The surface covered by the binder lay on a CHAD domain-containing protein from a Poribacteria bacterium. It was mostly helical, mixed nonpolar with polar and charged side chains, and was bordered by a loop near the N-terminus. All structures and binding effects described here were computed, and none was measured.

Target sequence: METIELKIKGISPDETLESCARQIIVRYFQQMISYKEGAKDGTDIEFVHDMRVASRRLRAAMDNFADCFRERPFKKYYKKIKAITRTMGAVRDLDVLIARFQREEDTLSAVEQTDIHRLIERLQHEREVARKPMLTLFAELEESDFEKEFMEFFSEREFDV

Starting binder sequence: MSDDDDDEPEEAARRTINALRIAFAYYLLENDLDDAEIDEANRLLQSAMEQVIEAARRAEERQ

Computed backbone of the complex, before any changes:
């Protein structure tokens, strides 16, 4: 039995592999970046959560298609995405913990509510400390024009001439 | 003796791996996965590719 050719719209053996890789990586990068301003603001915890998930999807795609790209610049971009995922993990863990205690406080006695409020305040402080590496990384990426360089490297523009 | 590069174990494995990678990329695009689902899908893809490579290696050894 001959190998069944995968027939997905816009895909062919060699050209569509790289074209597919570029399209996926660019789309996931744009999705990840769309959450950045909300993550910087920090009042809605969903932005950090969504950006971290998007960064994980982007890394999975990048891991899969690494051999389609020049190794040195690709590894540079990959390391930056990995750093983004890492800095968000500490913030996310604290956000989850804080939300859990906030959800549970209404079921507690008045004395227990006083104690859990103190714990939540301590966790909020630790959250602000954990956000500092994330914000520093975002500032570094903005100063270096990382978003523009990433898009220029992964877009098909140079190969579509 | 006719050499058909399309039927060589290594070339067939490469085509299969590329098809798996494309299907995986499409799966990521079409589904809203959480962290655990992304990790599991990636593990399954890596395992599938390793098995394809091993099958090609064994097919060459039978030559």
């Amino acid at each position: 039995m001959e190998t069944i050719e995968l027939k997905i719209k816009g895909i062919s053996p060699d050209e569509t592999l790289e074209s597919c890789a570029r399209q996926i990586i660019v789309r996931y990068f744009q999705q990840m970046i769309s959450y950045k301003e909300g993550a910087k603001d920090g009042t809605d915890i969903e932005f950090v959560h969504d950006m971290r998930v998007a960064s994980r999807r982007l890394r999975a795609a990048m891991d899969n298609f690494a051999d389609c790209f020049r190794e040195r610049p690709f590894k540079k971009y990959y390391k930056k995405i990995k750093a983004i995922t890492r800095t968000m993990g500490a913030v996310r863990d604290l956000d989850v913990l804080i939300a859990r205690f906030q959800r549970e406080e209404d079921t507690l006695s008045a004395v227990e509510q006083t104690d859990i409020h103190r714990l939540i305040e301590r966790l909020q402080h630790e959250r602000e400390v954990a956000r500092k590496p994330m914000l520093t990384l975002f500032a570094e990426l903005e100063e270096s024009d990382f978003e523009k360089e990433f898009m220029e490297f992964f877009s098909e523009r140079e190969f579509d001439v | 003796m006719s050499d058909d590069d399309d039927d060589e174990p290594e070339e067939a494995a490469r085509r299969t791996i590329n098809a798996l990678r494309i299907a995986f990329a499409y799966y990521l695009l079409e589904n809203d996965l959480d962290d655990a689902e992304i990790d599991e899908a990636n593990r399954l893809l890596q395992s599938a590719m390793e098995q394809v490579i091993e099958a090609a290696r064994r097919a060459e050894e039978r030559q």

The starting binder could not be placed reliably on the target. Each candidate was made from, and compared with, the baseline, meaning the best design up to that point. Substitutions always refer to the binder and were carried forward only where stated.

## Candidate 1

Together, A12R and L33P were predicted to be very helpful, and both entered the baseline. The binder now adopted a defined position, with the backbone of its loop residue Pro33 hydrogen-bonded to target Arg57. Arg12, in binder helix 2, had no persistent target contact. Proline may have stiffened the loop, but the pairing left the credit unresolved.

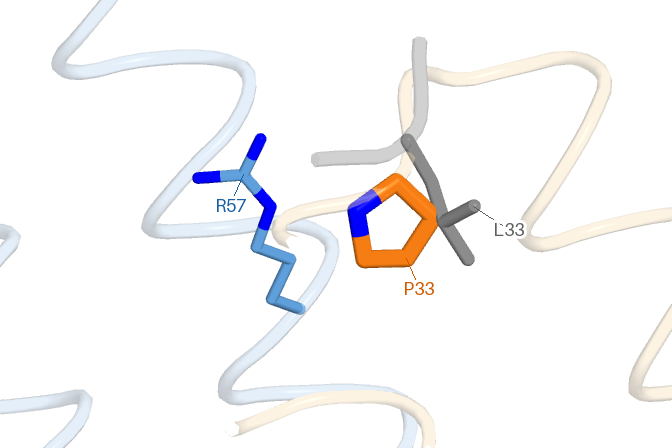
L33P beside target Arg57, with the old side chain gray, the new one orange and target residues blue. Dashes in these pictures mark polar contacts in a single prediction; a bond that most other predictions lack is treated as absent in the text.

## Candidate 2

Predicted affinity was higher with I38F, in helix 3, which was kept. The isoleucine had lain against target Arg56 and Arg57, whereas the phenylalanine met Tyr28, Arg57 and Ala60, suggesting that a broad nonpolar ring fitted this patch better. Binder Leu28 and Leu29 gained contacts along the target's Gln23–Arg27 stretch, while binder Arg21 lost target Asn64.

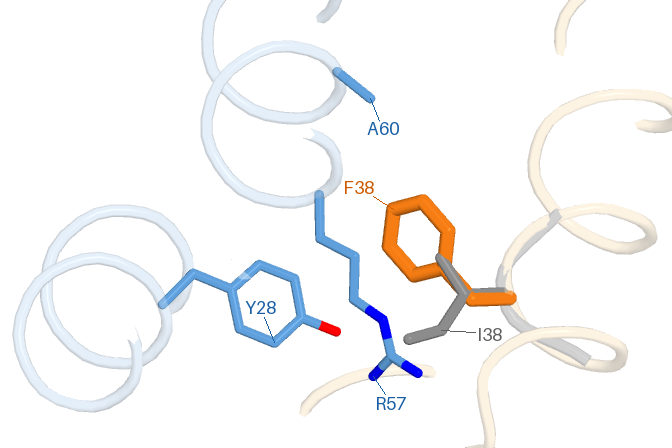
I38F with target Tyr28, Arg57 and Ala60, the old binder overlaid on the new pose.

## Candidate 3

T16I, in helix 2, was predicted to be harmless but offered no gain. Neither side chain touched the target consistently, so the added hydrophobicity apparently had nothing to act on.

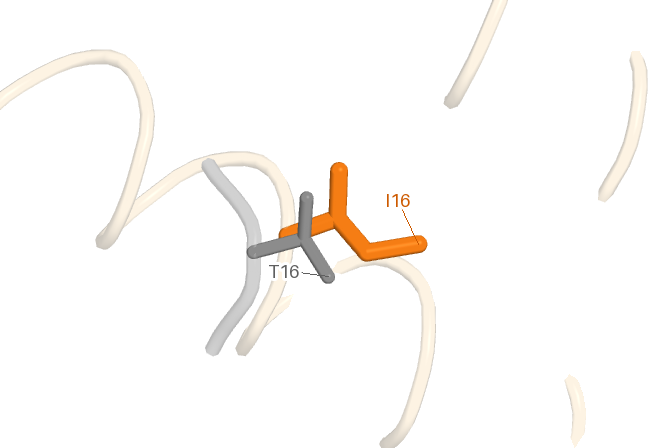
T16I, with no target residue near enough to draw.

## Candidate 4

The combination of L29I and F38Y was expected to reduce affinity sharply. In helix 2, binder Ile29 kept the backbone hydrogen bond to target Arg27 but no longer nestled against that residue. Binder Tyr38 lost target Tyr28, and binder Arg21 lost target Phe65. Either isoleucine's branching near the backbone or tyrosine's hydroxyl could have disturbed the fit.

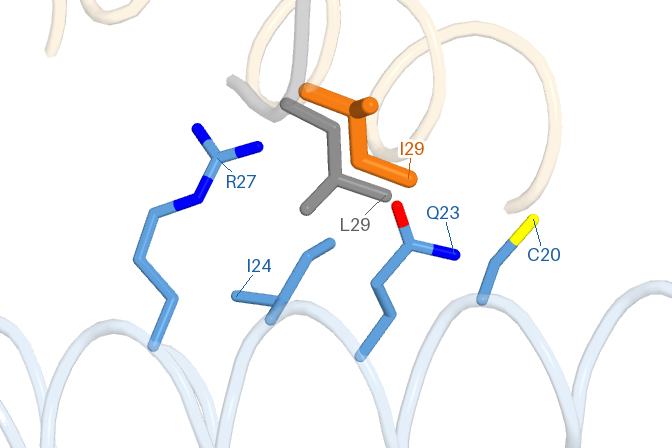
L29I among target Cys20, Gln23, Ile24 and Arg27.

## Candidate 5

D35S and N42F, both in helix 3, had a strongly negative predicted effect, and the binder no longer docked reliably. Its Asp35 had touched target Val53 and formed a salt bridge with Arg57, while its Asn42 had hydrogen-bonded to target Asn64. Serine lacks the charge and phenylalanine the polar group, so either loss could have mattered.

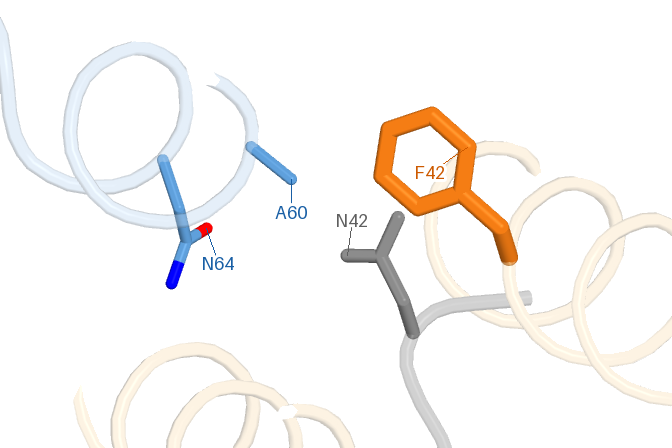
N42F near target Ala60 and Asn64.

## Candidate 6

With A19K and L45F, predicted affinity was lower. In helix 2, Lys19 gave up alanine's faint contact with target Ile11. In helix 3, Phe45 rested more fully on target Asn64 than leucine had, but binder Arg21 lost target Phe65. The extra bulk may have unsettled nearby packing, although the substitutions were not tested separately.

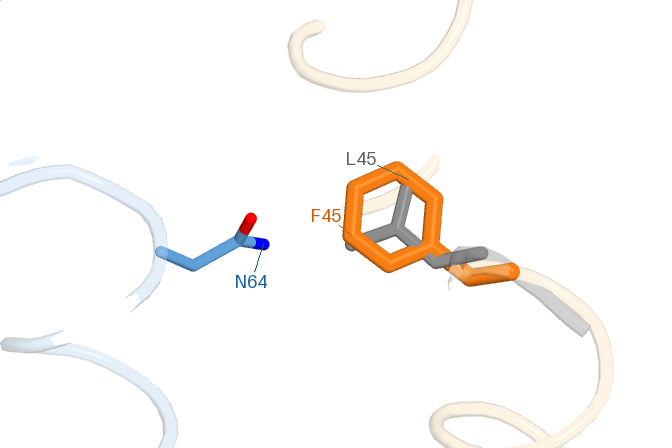
L45F next to target Asn64.

## Candidate 7

D7E, in helix 1, was expected to leave affinity essentially unchanged. It preserved the negative charge at a position where neither residue engaged the target steadily.

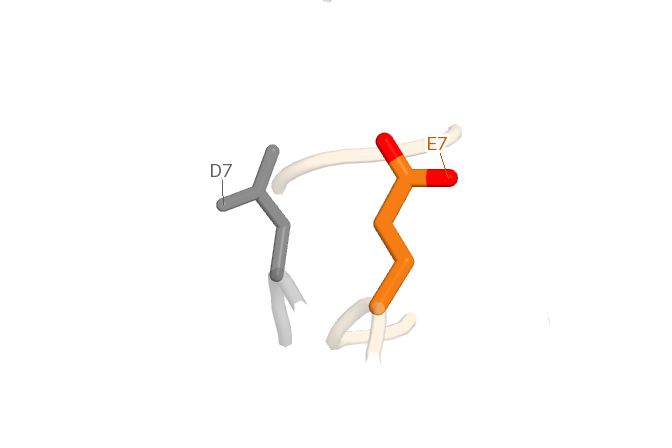
D7E, with no target residue within drawing range.

## Candidate 8

The predicted effect of D35E was neutral. Like aspartate, the binder's longer glutamate lay against target Val53, but its salt bridge moved from target Arg57 to Arg56. The neighboring arginines seemed to accommodate an acid of either length.

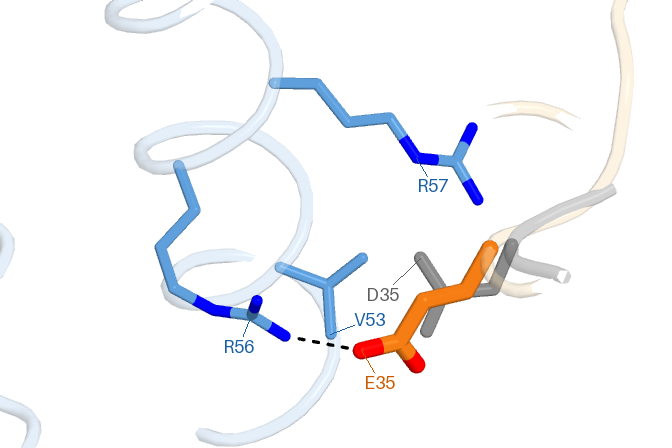
D35E with target Val53, Arg56 and Arg57.

## Candidate 9

D34E with F38Y was predicted to be very harmful. Binder loop residue 34 only grazed target Arg57 in either form, while Tyr38 kept target Tyr28 and Arg57 but lost Ala60. Tyrosine was shared with candidate 4, making its hydroxyl the likelier cause, though F38Y was never tried alone.

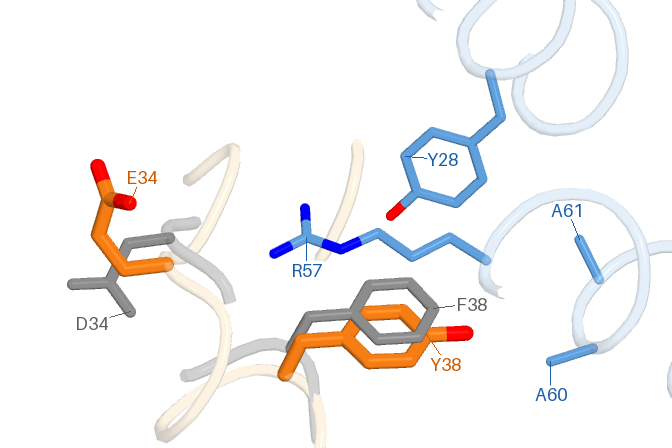
F38Y and D34E with target Tyr28, Arg57, Ala60 and Ala61.

## Candidate 10

Predicted affinity was much lower with F38Q. The glutamine stayed against target Arg57 and hydrogen-bonded to its backbone, but lost Tyr28 and Ala60; binder Arg21 also lost target Phe65. A new hydrogen bond apparently could not replace the ring's nonpolar coverage. With the isoleucine and tyrosine results, this suggested a preference for an aromatic side chain without a polar group.

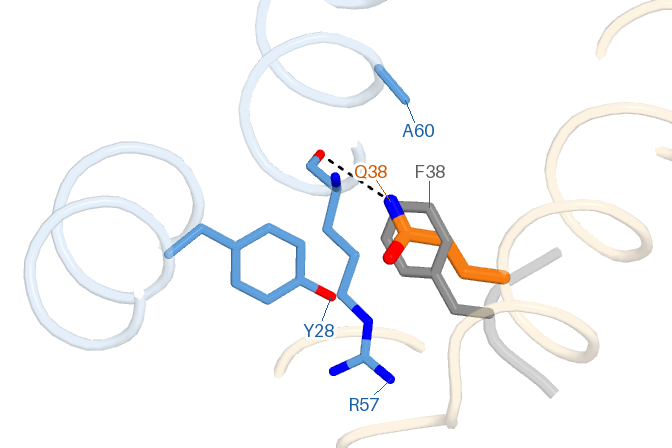
F38Q facing target Tyr28, Arg57 and Ala60.

## Candidate 11

The reversion P33L was predicted to be harmless, and the baseline kept proline. The hydrogen bond to target Arg57 survived, consistent with its coming from the binder's backbone. Whatever proline had contributed in candidate 1, it appeared dispensable with Phe38 present.

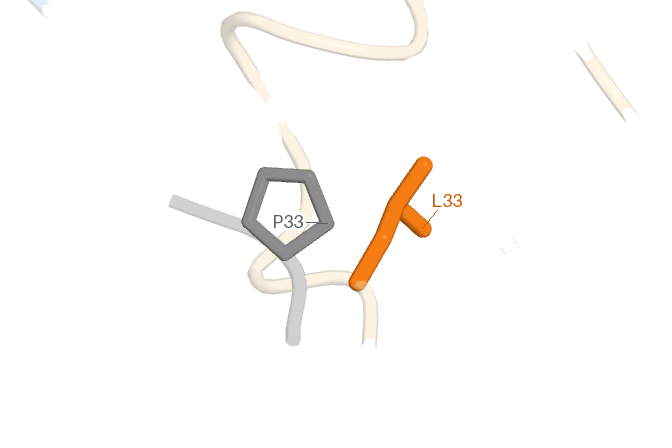
P33L, with no target residue close enough to show.

## Candidate 12

A25E, in helix 2, was expected to reduce affinity greatly. Alanine had sat against target Cys20, whereas glutamate reached Ile24, Ala61 and Phe65 and hydrogen-bonded to Asn64. Neighboring contacts rearranged, with binder Leu28 losing target Ile24 and Tyr28. Fitting a larger, charged group into this mostly nonpolar space probably cost more than the new contacts returned.

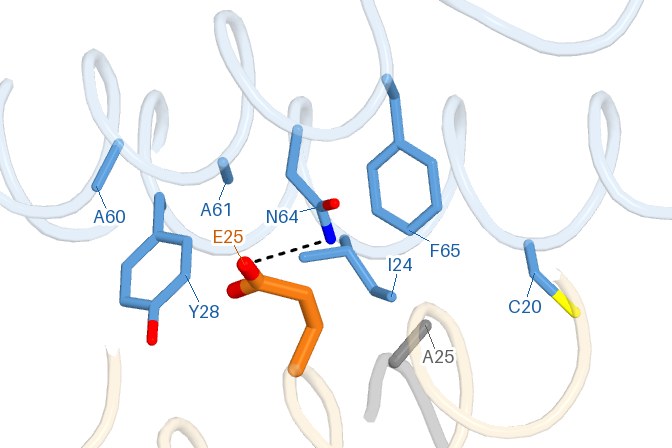
A25E amid target Cys20, Ile24, Ala61, Asn64 and Phe65.

## Candidate 13

For A25I with L45P, the predicted effect was severely negative, and no dependable binding position remained. Binder Ala25 had touched target Cys20, and Leu45 had brushed target Asn64. Isoleucine may have been too large, as glutamate perhaps was, but proline could also have broken helix 3.

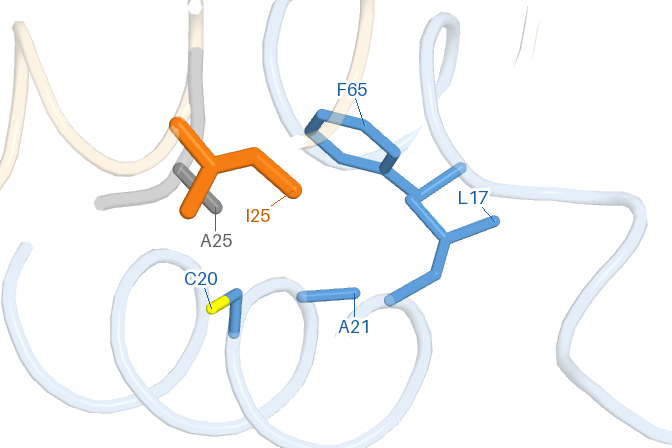
A25I near target Leu17, Cys20, Ala21 and Phe65.

## Candidate 14

T16I and L28A, both in helix 2, were expected to enhance affinity, and both joined the baseline. Ile16 still had no lasting target contact and had been neutral alone, pointing to L28A. Binder Ala28 only skimmed target Ile24 and Tyr28, where leucine had made fuller contact, but binder Phe24 now reached target Ile24. Removing bulk may have let the helix settle more favorably.

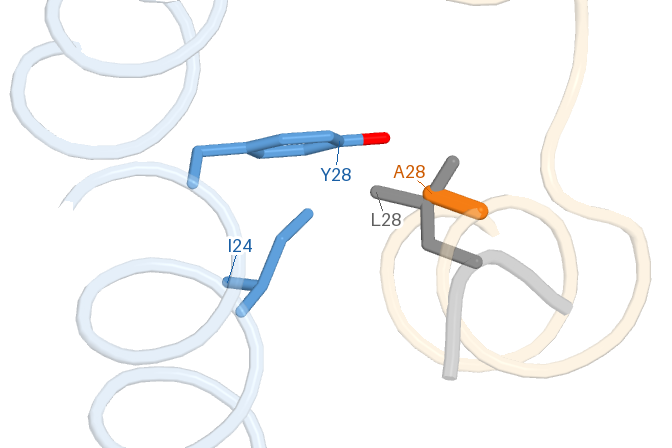
L28A opposite target Ile24 and Tyr28.

## Candidate 15

Y26L, in helix 2, was predicted to be highly harmful. Tyrosine had covered Ile8 and Ile11 in the target's loop; leucine kept Ile11 but exchanged Ile8 for Ile24. The binder shifted, its Arg21, Phe24 and Leu29 losing target Leu17, Ile24 and Gln23, respectively. The ring's reach toward the loop probably helped hold the helix in position.

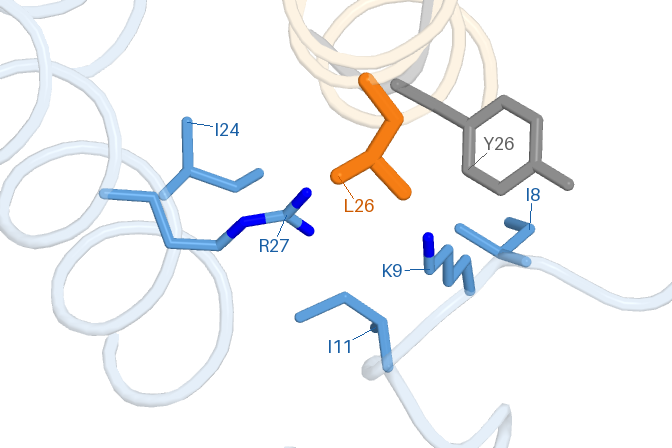
Y26L with target Ile8, Ile11, Ile24 and Arg27, the old binder overlaid on the new pose.

## Candidate 16

Y26L paired with V52T also gave much lower predicted affinity. Binder Leu26 touched target Ile24 but neither loop isoleucine, and the binder shifted again. Position 52, in helix 3, stayed clear of steady target contact as either residue, so the loss of tyrosine seemed sufficient explanation.

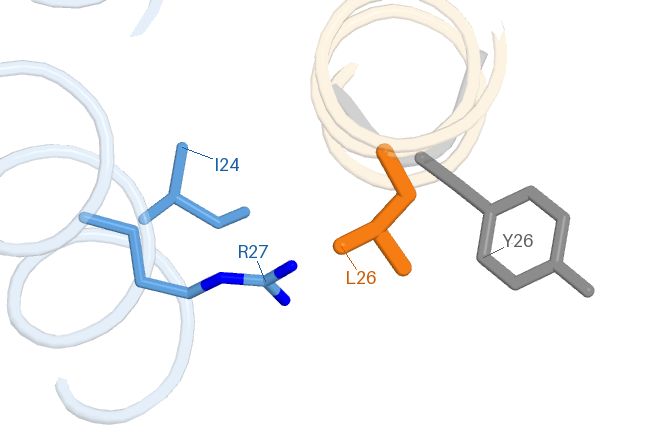
Y26L near target Ile24 and Arg27, the old binder superimposed on the new pose.

## Candidate 17

R21V and L45K together had a large negative predicted effect. Arg21, in binder helix 2, had lain against target Leu17 and Phe65, hydrogen-bonded to the Asn64 backbone and formed a salt bridge with Asp67. Valine offered only nonpolar contact with Asn64 and Phe65. Binder Lys45 had less contact with target Asn64 than leucine, and the binder moved, breaking Leu29's hydrogen bond to target Arg27. Losing arginine was a plausible cause, but was not isolated.

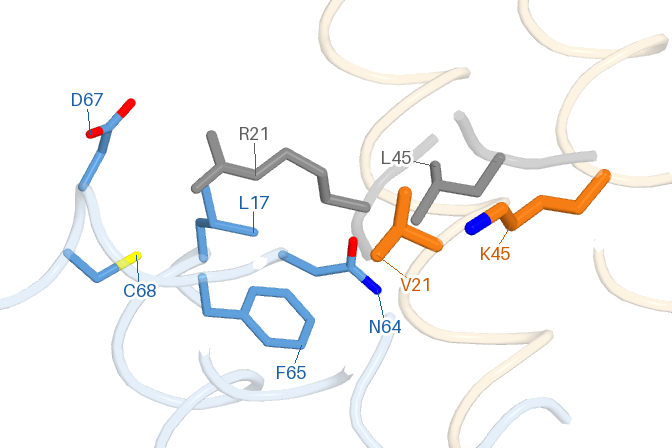
R21V and L45K with target Leu17, Asn64, Phe65 and Asp67.

## The final design and the target's preferences

Candidate 14 was the best overall. It carried A12R, T16I, L28A, L33P and I38F, had a confidently modelled interface, and had much higher predicted affinity than the starting binder.

Final binder sequence: MSDDDDDEPEERARRIINALRIAFAYYALENDPDDAEFDEANRLLQSAMEQVIEAARRAEERQ

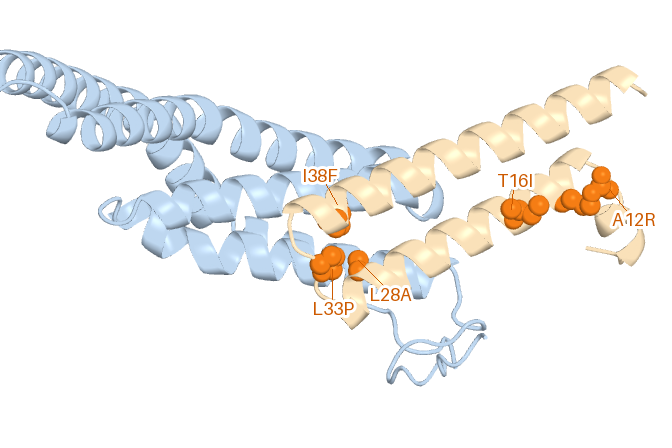
The final complex, with the target pale blue, the binder pale orange and side chains that differ from the start as orange spheres.

The predictions favored a binder that engaged the target through helices 2 and 3 and the loop between them. The clearest preferences were Phe38 against target Tyr28, Arg57 and Ala60; Tyr26 across target Ile8 and Ile11; and small Ala25 against target Cys20, Ile24 and Phe65. A small side chain also appeared preferable at binder position 28, and either acid served at 35, beside the target's arginines.

Evidence from paired substitutions supported, less firmly, keeping binder Arg21 near target Asp67, Leu29 along target Gln23, Ile24 and Arg27, and Asn42 and Leu45 at target Asn64. The predictions argued against a polar group at binder position 38, leucine at 26, bulk or charge at 25, and probably proline within helix 3.